# Fitting a Helical Minibinder to a Bacterial Nucleotidyltransferase Domain

A surface that mixes charged, polar and hydrophobic groups poses a problem of compensation. Covering a hydrophobic side chain is generally favorable, but covering a carboxylate or an amide displaces water whose hydrogen bonds need replacing. The target here, a bacterial nucleotidyltransferase domain-containing protein, presents such a mixture across its strands, helices and loops.

Target sequence: MTMLIQVDEHLATQEITPELLDYIVQKIVREINPQKIILFGSRARGDFRPDSDIDLFIVYDGEEPNRTVLRRLGHLLWGYPFGVDMIVNKPEQVRQNLEGRNPLYLYHIFQDGMVLYERR

The starting design is a 67-residue helical minibinder: HRYEEIIRMVLLALQNGNDDDQLLRIIAKAFAEKNGDDAEQLEAILEYGRDNPADEEELRDRFDALQ

Here is the predicted structure of the unmutated complex.
Amino acid sequence: MTMLIQVDEHLATQEITPELLDYIVQKIVREINPQKIILFGSRARGDFRPDSDIDLFIVYDGEEPNRTVLRRLGHLLWGYPFGVDMIVNKPEQVRQNLEGRNPLYLYHIFQDGMVLYERR
Amino acid sequence: HRYEEIIRMVLLALQNGNDDDQLLRIIAKAFAEKNGDDAEQLEAILEYGRDNPADEEELRDRFDALQ
């Protein structure tokens, strides 16, 4: 596996601890000032394997297109020993998917998920 | 039943403007974890459906063959 050339030593680990998660959250917050970050998937449910990805759902109410935001976050977080998958939504997208009763949103993200960060 | 559920997850997410780059991967993982399926195989099936929208019968056949 190819790693980034030691850009951020705090991320150069395979061990996914609460401390690593908090560091990742703060790095995202400083980069894009999101409204909310939710951990979902096996790590939120507690049935993860050591090599399970970190799955993050990010509510972003800023002006940039979501694909641009995702690319910026990928430059910060991809290429390290842990896997991270991210979805970026505007608040209106969240509302529309919940109103439409999308099972991904209703159950896997909002029911099973754990809020890691929420802007006051 | 299961086929219609995952197609609904994909279509609603796309209809509401989600970015495609990781959408199918994340949906495949969420569905496979719930149902005990192989997430990589399921992602490939969803990518086939995205790339071959007129071929619903083949897509359903591939989904039904999933173990």
């Amino acid at each position: 596996m190819t790693m980034l050339i030691q850009v951020d030593e705090h991320l150069a680990t395979q061990e996914i601890t609460p401390e690593l998660l908090d560091y990742i959250v703060q790095k995202i917050v400083r980069e894009i000032n999101p409204q909310k970050i939710i951990l979902f998937g096996s790590r939120a449910r507690g049935d993860f394997r050591p090599d399970s990805d970190i799955d993050l759902f990010i509510v972003y109410d800023g002006e940039e297109p979501n694909r641009t935001v995702l690319r910026r976050l990928g430059h910060l977080l991809w290429g390290y020993p842990f896997g991270v998958d991210m979805i970026v939504n505007k608040p209106e997208q969240v509302r529309q998917n919940l109103e439409g009763r999308n099972p991904l949103y209703l159950y896997h993200i909002f029911q099973d998920g754990m809020v890691l960060y929420e802007r006051r | 039943h299961r086929y219609e559920e995952i197609i609904r997850m994909v279509l609603l997410a796309l209809q509401n403007g989600n970015d495609d780059d990781q959408l199918l991967r994340i949906i495949a993982k969420a569905f496979a974890e719930k149902n005990g399926d192989d997430a990589e195989q399921l992602e490939a099936i969803l990518e086939y459906g995205r790339d071959n929208p007129a071929d619903e019968e083949e897509l359903r056949d591939r989904f039904d063959a999933l173990q």

All structures and effects on binding described here are computed by a structure prediction model, and none is measured in the laboratory. Each candidate is made from the parent sequence, meaning the best design so far, and replaces it only by outperforming it.

## Helix 1 and the target's Asn102 loop

The first candidate carries Leu12Val in helix 1 and is inferior to the starting design by the score. Valine is shorter than leucine and branches closer to the backbone, but neither design can be placed reliably on the target, so no contact explains the difference.

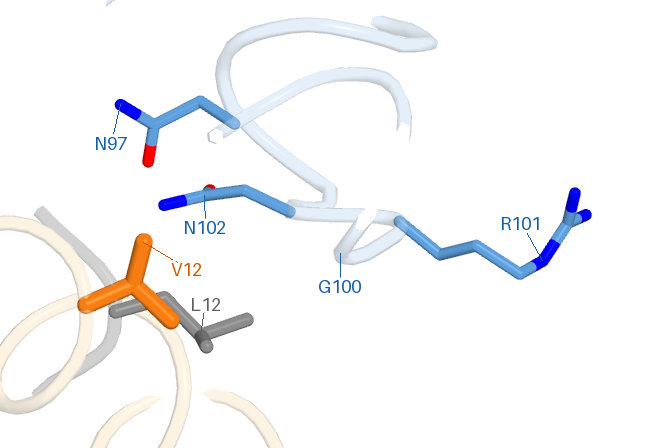
Leu12Val is shown with the old side chain in gray, the new one in orange, and target residues Asn97, Gly100, Arg101 and Asn102 in blue. Only one of the repeated predictions is pictured each time, with dashes for its possible hydrogen bonds; the discussion ignores those that don't recur across predictions.

Ala13Ser/Leu23Thr/Ala30Ser/Glu40Asp outperforms the starting design in silico and becomes the parent sequence. The binder now adopts a defined position, with its Ser13 hydrogen bonding to target Asn102. Binder Ser30, in helix 2, only grazes target Phe40, while Thr23 in the same helix and Asp40 in helix 3 have no consistent partner. A small hydroxyl suits an asparagine amide, making Ser13 a plausible contributor, although no edit is tested alone.

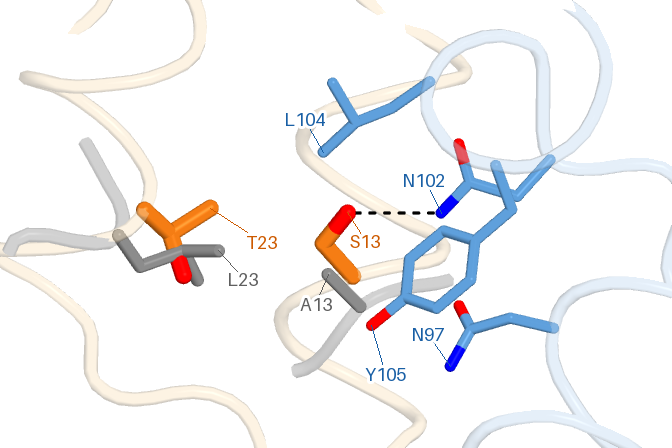
Ala13Ser and Leu23Thr appear with target Asn97, Asn102, Leu104 and Tyr105.

The next candidate, Leu11Met/Leu12Val/Tyr48Lys, is superior by the score, and all three edits are carried forward. Where binder Leu12 rested against target Asn102, valine touches Gly100 as well. Positions 11 and 48, in helices 1 and 3, make no lasting target contact before or after. Elsewhere, binder Arg25 settles against target Asp85, while hydrogen bonds from binder Arg8 to the target's Gly100 backbone and from binder Asn16 to target Asn97 disappear. Leu12Val was unfavorable earlier, so either its effect depends on context or its companions outweigh it.

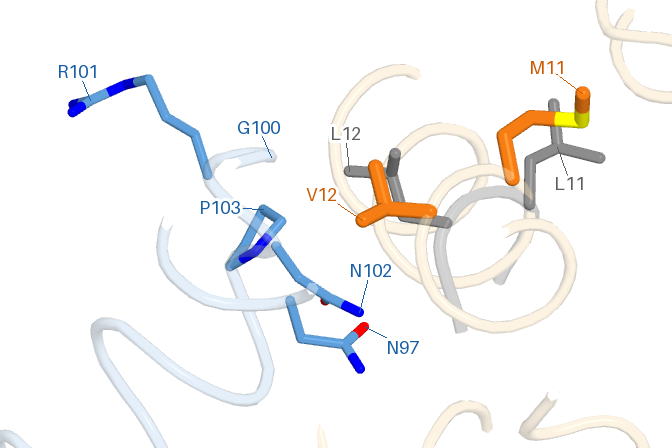
Leu12Val and Leu11Met are drawn with target Asn97, Gly100, Arg101, Asn102 and Pro103.

With Leu14Lys in helix 1, the design underperforms by a wide margin in silico. Leu14 has no stable contact with the target, yet its replacement leaves the complex poorly defined. The cause may be indirect, such as a charge disturbing the packing of the binder's own helices in this sequence.

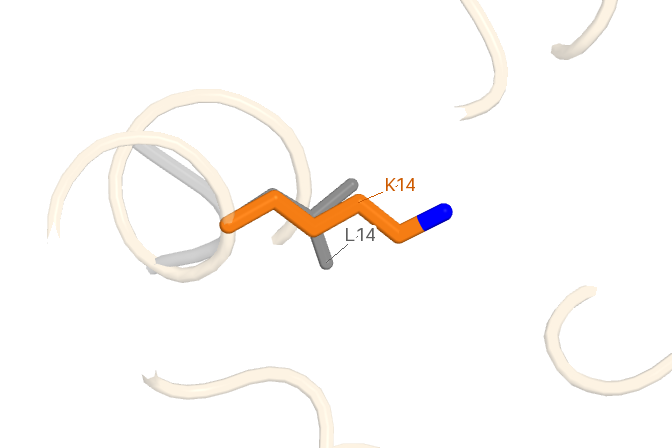
Leu14Lys is shown with no target residue near enough to draw.

Met9Asp/Val12Leu/Asn16Arg/Lys29His is far inferior by the score. In the parent sequence, Met9 lies against target Pro103 and Leu104, Val12 against target Gly100 and Asn102, and Asn16 against target Gln96 and Asn97. Lys29, in helix 2, forms salt bridges with target Asp53, Asp55 and Asp85. The candidate has no dependable binding geometry. Aspartate is a poor match for a hydrophobic patch, and mostly neutral histidine is a poor substitute for lysine, but the blame cannot be apportioned.

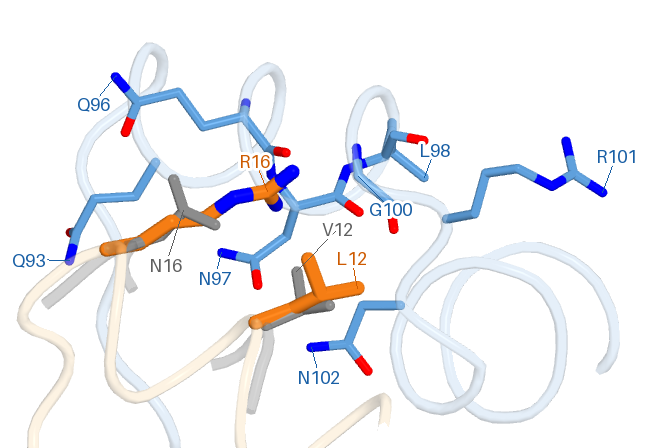
Asn16Arg and Val12Leu are overlaid on the pose of the parent sequence, with target residues including Gln93, Gln96, Asn97 and Asn102.

Arg8Glu, a charge reversal in helix 1, strongly underperforms in silico. Arg8 leans on target Pro103, and with glutamate the model no longer settles on a placement. The shorter side chain may cover the proline ring less well, or the added negative charge may be unwelcome at a site rich in aspartate.

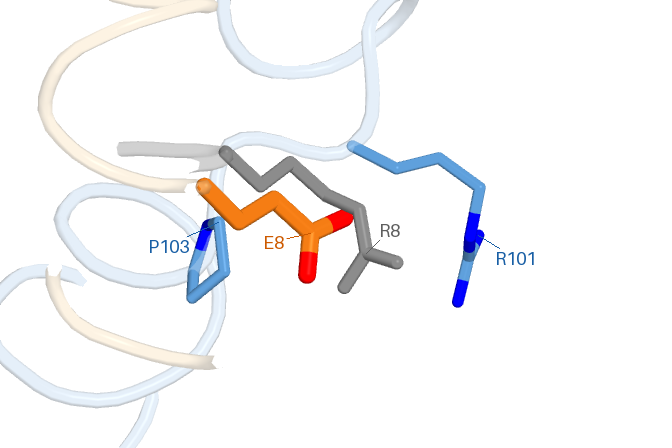
Arg8Glu appears beside target Arg101 and Pro103.

## The target's Asp85 strand and its surroundings

Gln22Trp, early in helix 2, is inferior to the parent sequence by the score. Glutamine fits against target Leu70 and Trp78 while hydrogen bonding to the backbone of target Met86. Tryptophan retains only the Leu70 contact. Despite the hydrophobic neighbors, a slender amide able to reach the strand backbone seems to suit this position better than a bulky ring.

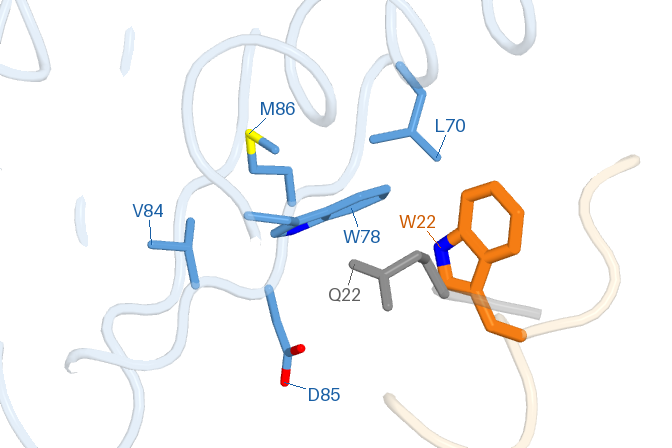
Gln22Trp is drawn among target Leu70, Trp78, Val84, Asp85 and Met86.

The candidate bearing Gly17Ala/Gln22Phe/Glu33Tyr/Lys34Ala underperforms severely in silico. In the parent sequence, the loop residue Gly17 skims target Gln93, Gln22 bonds to the target strand, Glu33 pairs with target Arg45, and Lys34 rests on target His108. After the edits, the binder's position is uncertain. Phenylalanine cannot reproduce glutamine's side-chain hydrogen bond, which may be part of the reason, though the other edits could also contribute.

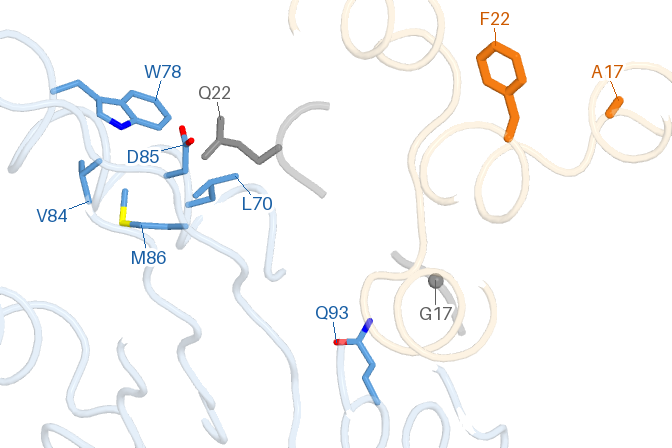
Gln22Phe and Gly17Ala are overlaid on the pose of the parent sequence, with target residues including Leu70, Trp78, Met86 and Gln93.

## The body of helices 1 and 2

Arg8Asn/Val12Phe/Glu33Asp/Lys34Phe is greatly inferior by the score. The edits replace the helix 1 residues that meet target Pro103, Gly100 and Asn102, together with the helix 2 residues that meet target Arg45 and His108, and no reliable complex emerges. A phenyl ring might crowd the loop that valine fits against, but this candidate does not isolate that effect.

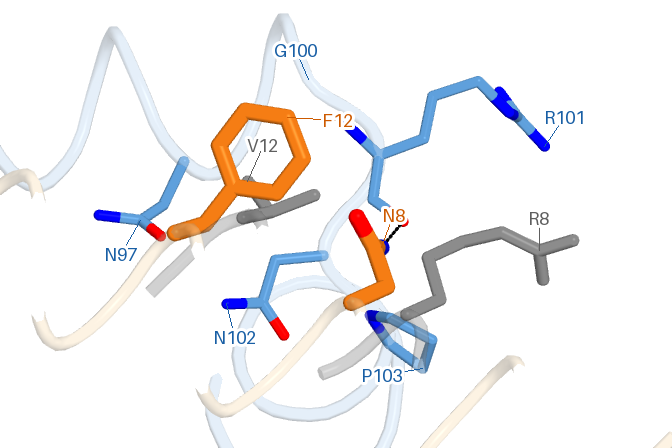
Val12Phe and Arg8Asn appear with target Asn97, Gly100, Arg101, Asn102 and Pro103.

Val10Tyr, in helix 1, outperforms the parent sequence by a wide margin in silico and is retained. Neither residue makes a persistent target contact, and the interface changes occur elsewhere. Binder Asn16 regains its hydrogen bond to target Asn97, and binder Ile26 now meets target Leu104. Meanwhile, binder Arg25 and Lys34 lose their packing against target Asp85 and His108, respectively. One inference is that the larger ring adjusts how the binder's helices sit together, and thus how they present their side chains.

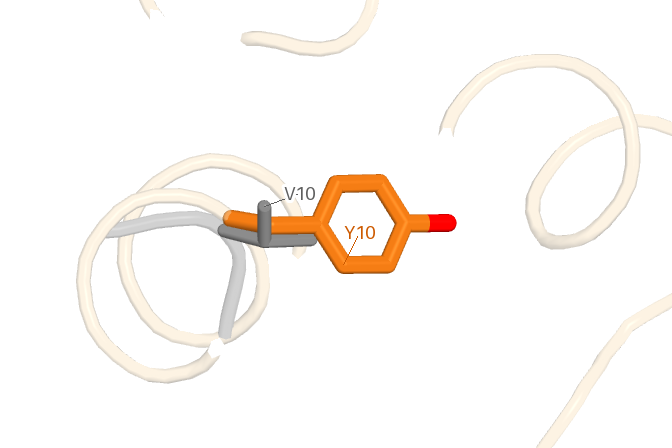
Val10Tyr is shown with no target residue within drawing range.

By the score, Ser30Gly in helix 2 is far inferior to the new parent sequence. Serine lies against target His108, whereas the glycine candidate cannot be positioned with confidence. Glycine removes the side chain and tends to destabilize helices, and either effect could matter.

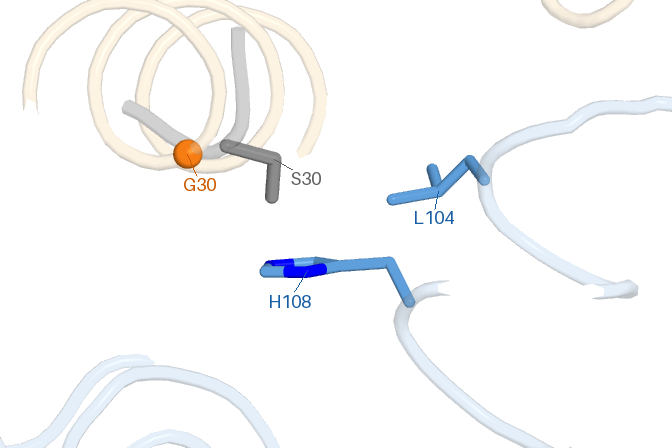
Ser30Gly is drawn with target Leu104 and His108.

Leu14Lys, applied to the current parent sequence, is superior by the score and is carried forward. Neither side chain engages the target consistently, so contacts offer no explanation. The only difference from the earlier Leu14Lys candidate is Tyr10, about one helical turn away. Perhaps tyrosine supplies packing that makes leucine dispensable, or gives lysine a favorable neighbor. An edit's value can reverse when the surrounding sequence changes.

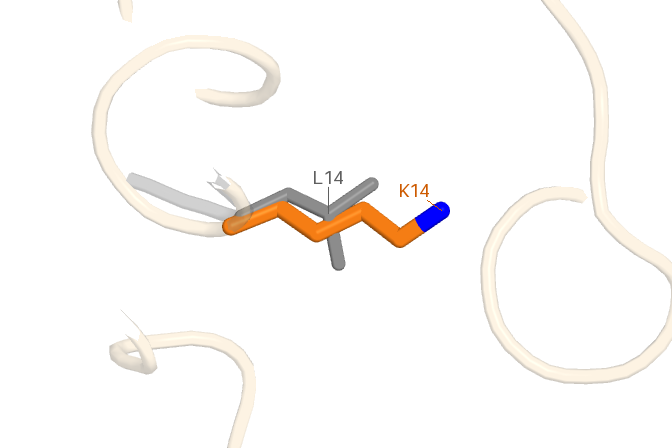
Leu14Lys appears without target residues, none being close enough to draw.

## The loop between helices 1 and 2

Glu4Asp/Asn18Asp/Gln22Met/Ala54Leu underperforms in silico. In the binder's loop, Asp18 keeps asparagine's hydrogen bond to target Asn97 and adds bonds to target Asn89 and Gln93, while binder Glu5 gains one to target His108. Met22, however, gives up glutamine's contact with target Leu70 and its hydrogen bonds to target Asp85 and Met86. Binder Asn16 also loses its backbone hydrogen bond to target Gln93, and positions 4 and 54 remain outside the interface. The losses plausibly outweigh the gains, although no single edit can be held responsible.

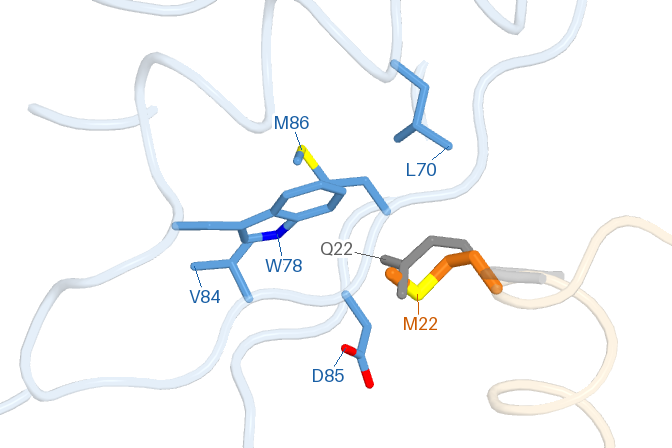
Gln22Met is shown among target Leu70, Trp78, Val84, Asp85 and Met86.

The loop edit Gly17His is inferior by the score. Like glycine, histidine only brushes target Gln93, but binder Asn16 loses its backbone hydrogen bond to that residue, and binder Gln22 no longer packs against target Asp85. Glycine permits backbone angles that other residues disfavor, so it may help the loop position both neighbors.

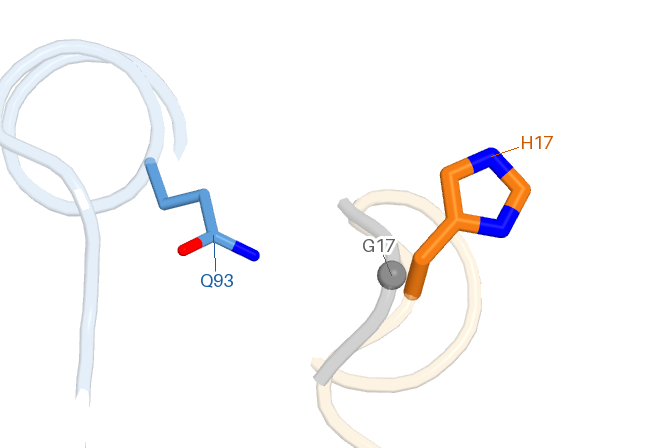
Gly17His appears next to target Gln93.

## Helix 2 and the target's charged patch

Lys29Ile underperforms heavily in silico. Lysine's ammonium group forms salt bridges with target Asp53, Asp55 and Asp85, and the isoleucine candidate has no well-defined placement. This single edit suggests that the carboxylate cluster needs a positive partner, since a hydrocarbon would displace water without compensating the charge.

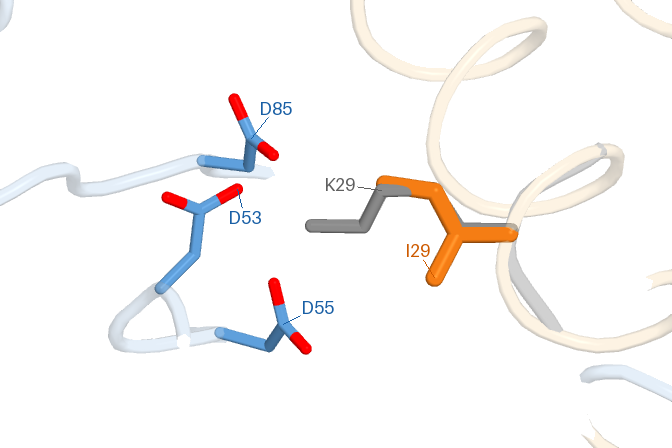
Lys29Ile is overlaid on the pose of the parent sequence, with target Asp53, Asp55 and Asp85.

One helical turn along, Glu33Gln is about level with the parent sequence by the score and is not adopted. The salt bridge to target Arg45 becomes a hydrogen bond, suggesting that negative charge is dispensable here.

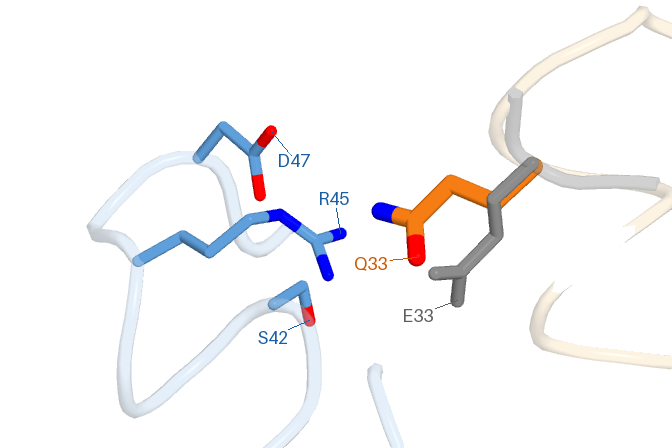
Glu33Gln is drawn with target Ser42, Arg45 and Asp47.

Glu33Trp roughly matches the parent sequence in silico, so glutamate stays. In place of the salt bridge, tryptophan lies against target Arg45 and His108 and hydrogen bonds to target Asp47. Quite different chemistries appear to serve about equally well at this position.

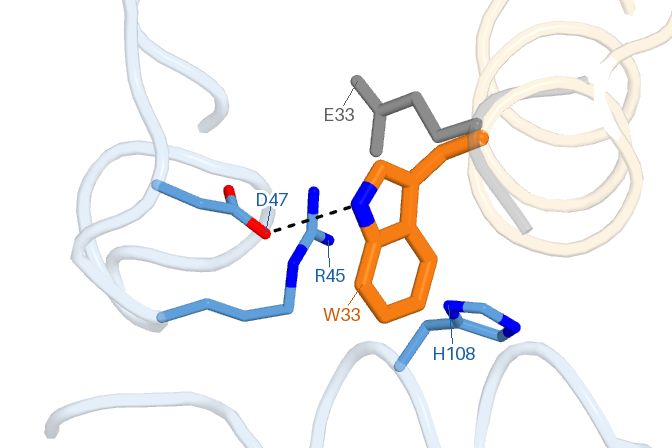
Glu33Trp appears with target Arg45, Asp47 and His108.

Asn16His/Arg25Val/Ile26Leu/Ser30Lys is far inferior by the score. His16 preserves most of asparagine's contacts but lacks its hydrogen bond to target Asn97. Val25 abandons the salt bridge to target Asp85, and Leu26 still touches target Phe40, Asp85 and Ile87 but misses Leu104. Lys30 adds contact with target Phe40 and pairs with target Asp55, which binder Lys29 relinquishes, so the new lysine may merely compete with the old. Binder Asn18 trades target Asn97 for Asn89 and Gln93, and binder Gln22 loses its bond to the target's Met86 backbone. The individual effects cannot be separated.

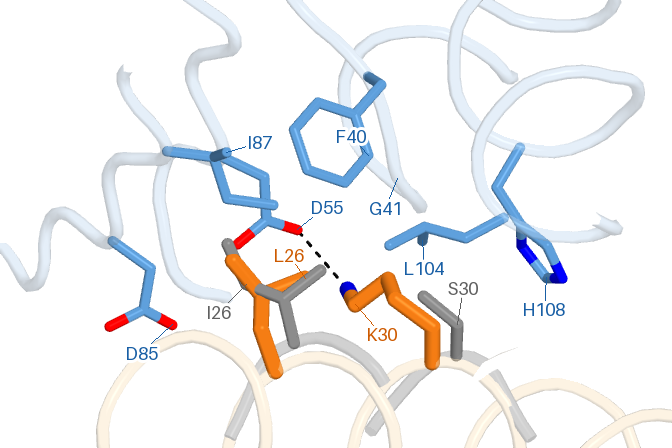
Ile26Leu and Ser30Lys are shown with target residues including Phe40, Asp55, Asp85, Ile87, Leu104 and His108.

## The interface as a whole

The best design is the Leu14Lys candidate that also contains Tyr10. It differs from the start by Val10Tyr/Leu11Met/Leu12Val/Ala13Ser/Leu14Lys/Leu23Thr/Ala30Ser/Glu40Asp/Tyr48Lys, is far superior to it by the score, and has a confidently predicted interface.

Final sequence: HRYEEIIRMYMVSKQNGNDDDQTLRIIAKSFAEKNGDDADQLEAILEKGRDNPADEEELRDRFDALQ

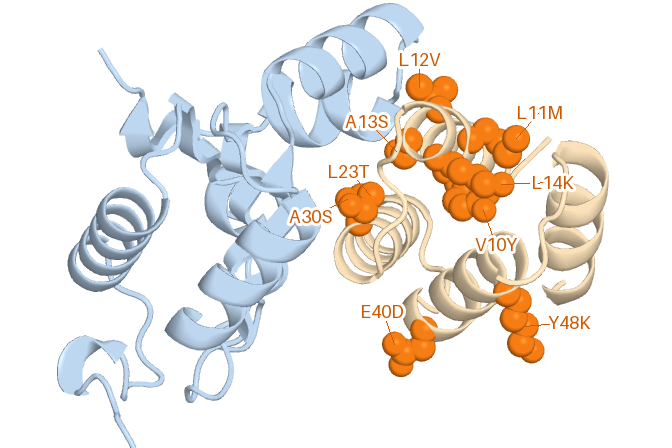
The final complex shows the target in pale blue and the binder in pale orange, with side chains that differ from the start as orange spheres.

The predictions favor a binder whose helix 2 meets the target's aspartates with long, positive side chains: Lys29 at the Asp53, Asp55 and Asp85 cluster, supported by Arg25 at Asp85. They also favor an amide at binder position 22 for the target's strand backbone, and serine over glycine at position 30. Between these, binder Ile26 covers target Phe40, Ile87 and Leu104. Binder position 33 accepts glutamate, glutamine or tryptophan.

On helix 1, the favored design places Arg8 and Met9 against target Pro103, compact Val12 and Ser13 at target Asn102, and Asn16, followed by the loop's Asn18, at target Asn97. Most of these preferences rest on combined edits and are less certain. Away from direct contact, the predictions favor Tyr10, with Lys14 beneficial only in its company. They argue against an acidic residue at position 8, hydrophobic replacements for Gln22 or Lys29, and a bulky side chain in place of the loop's Gly17.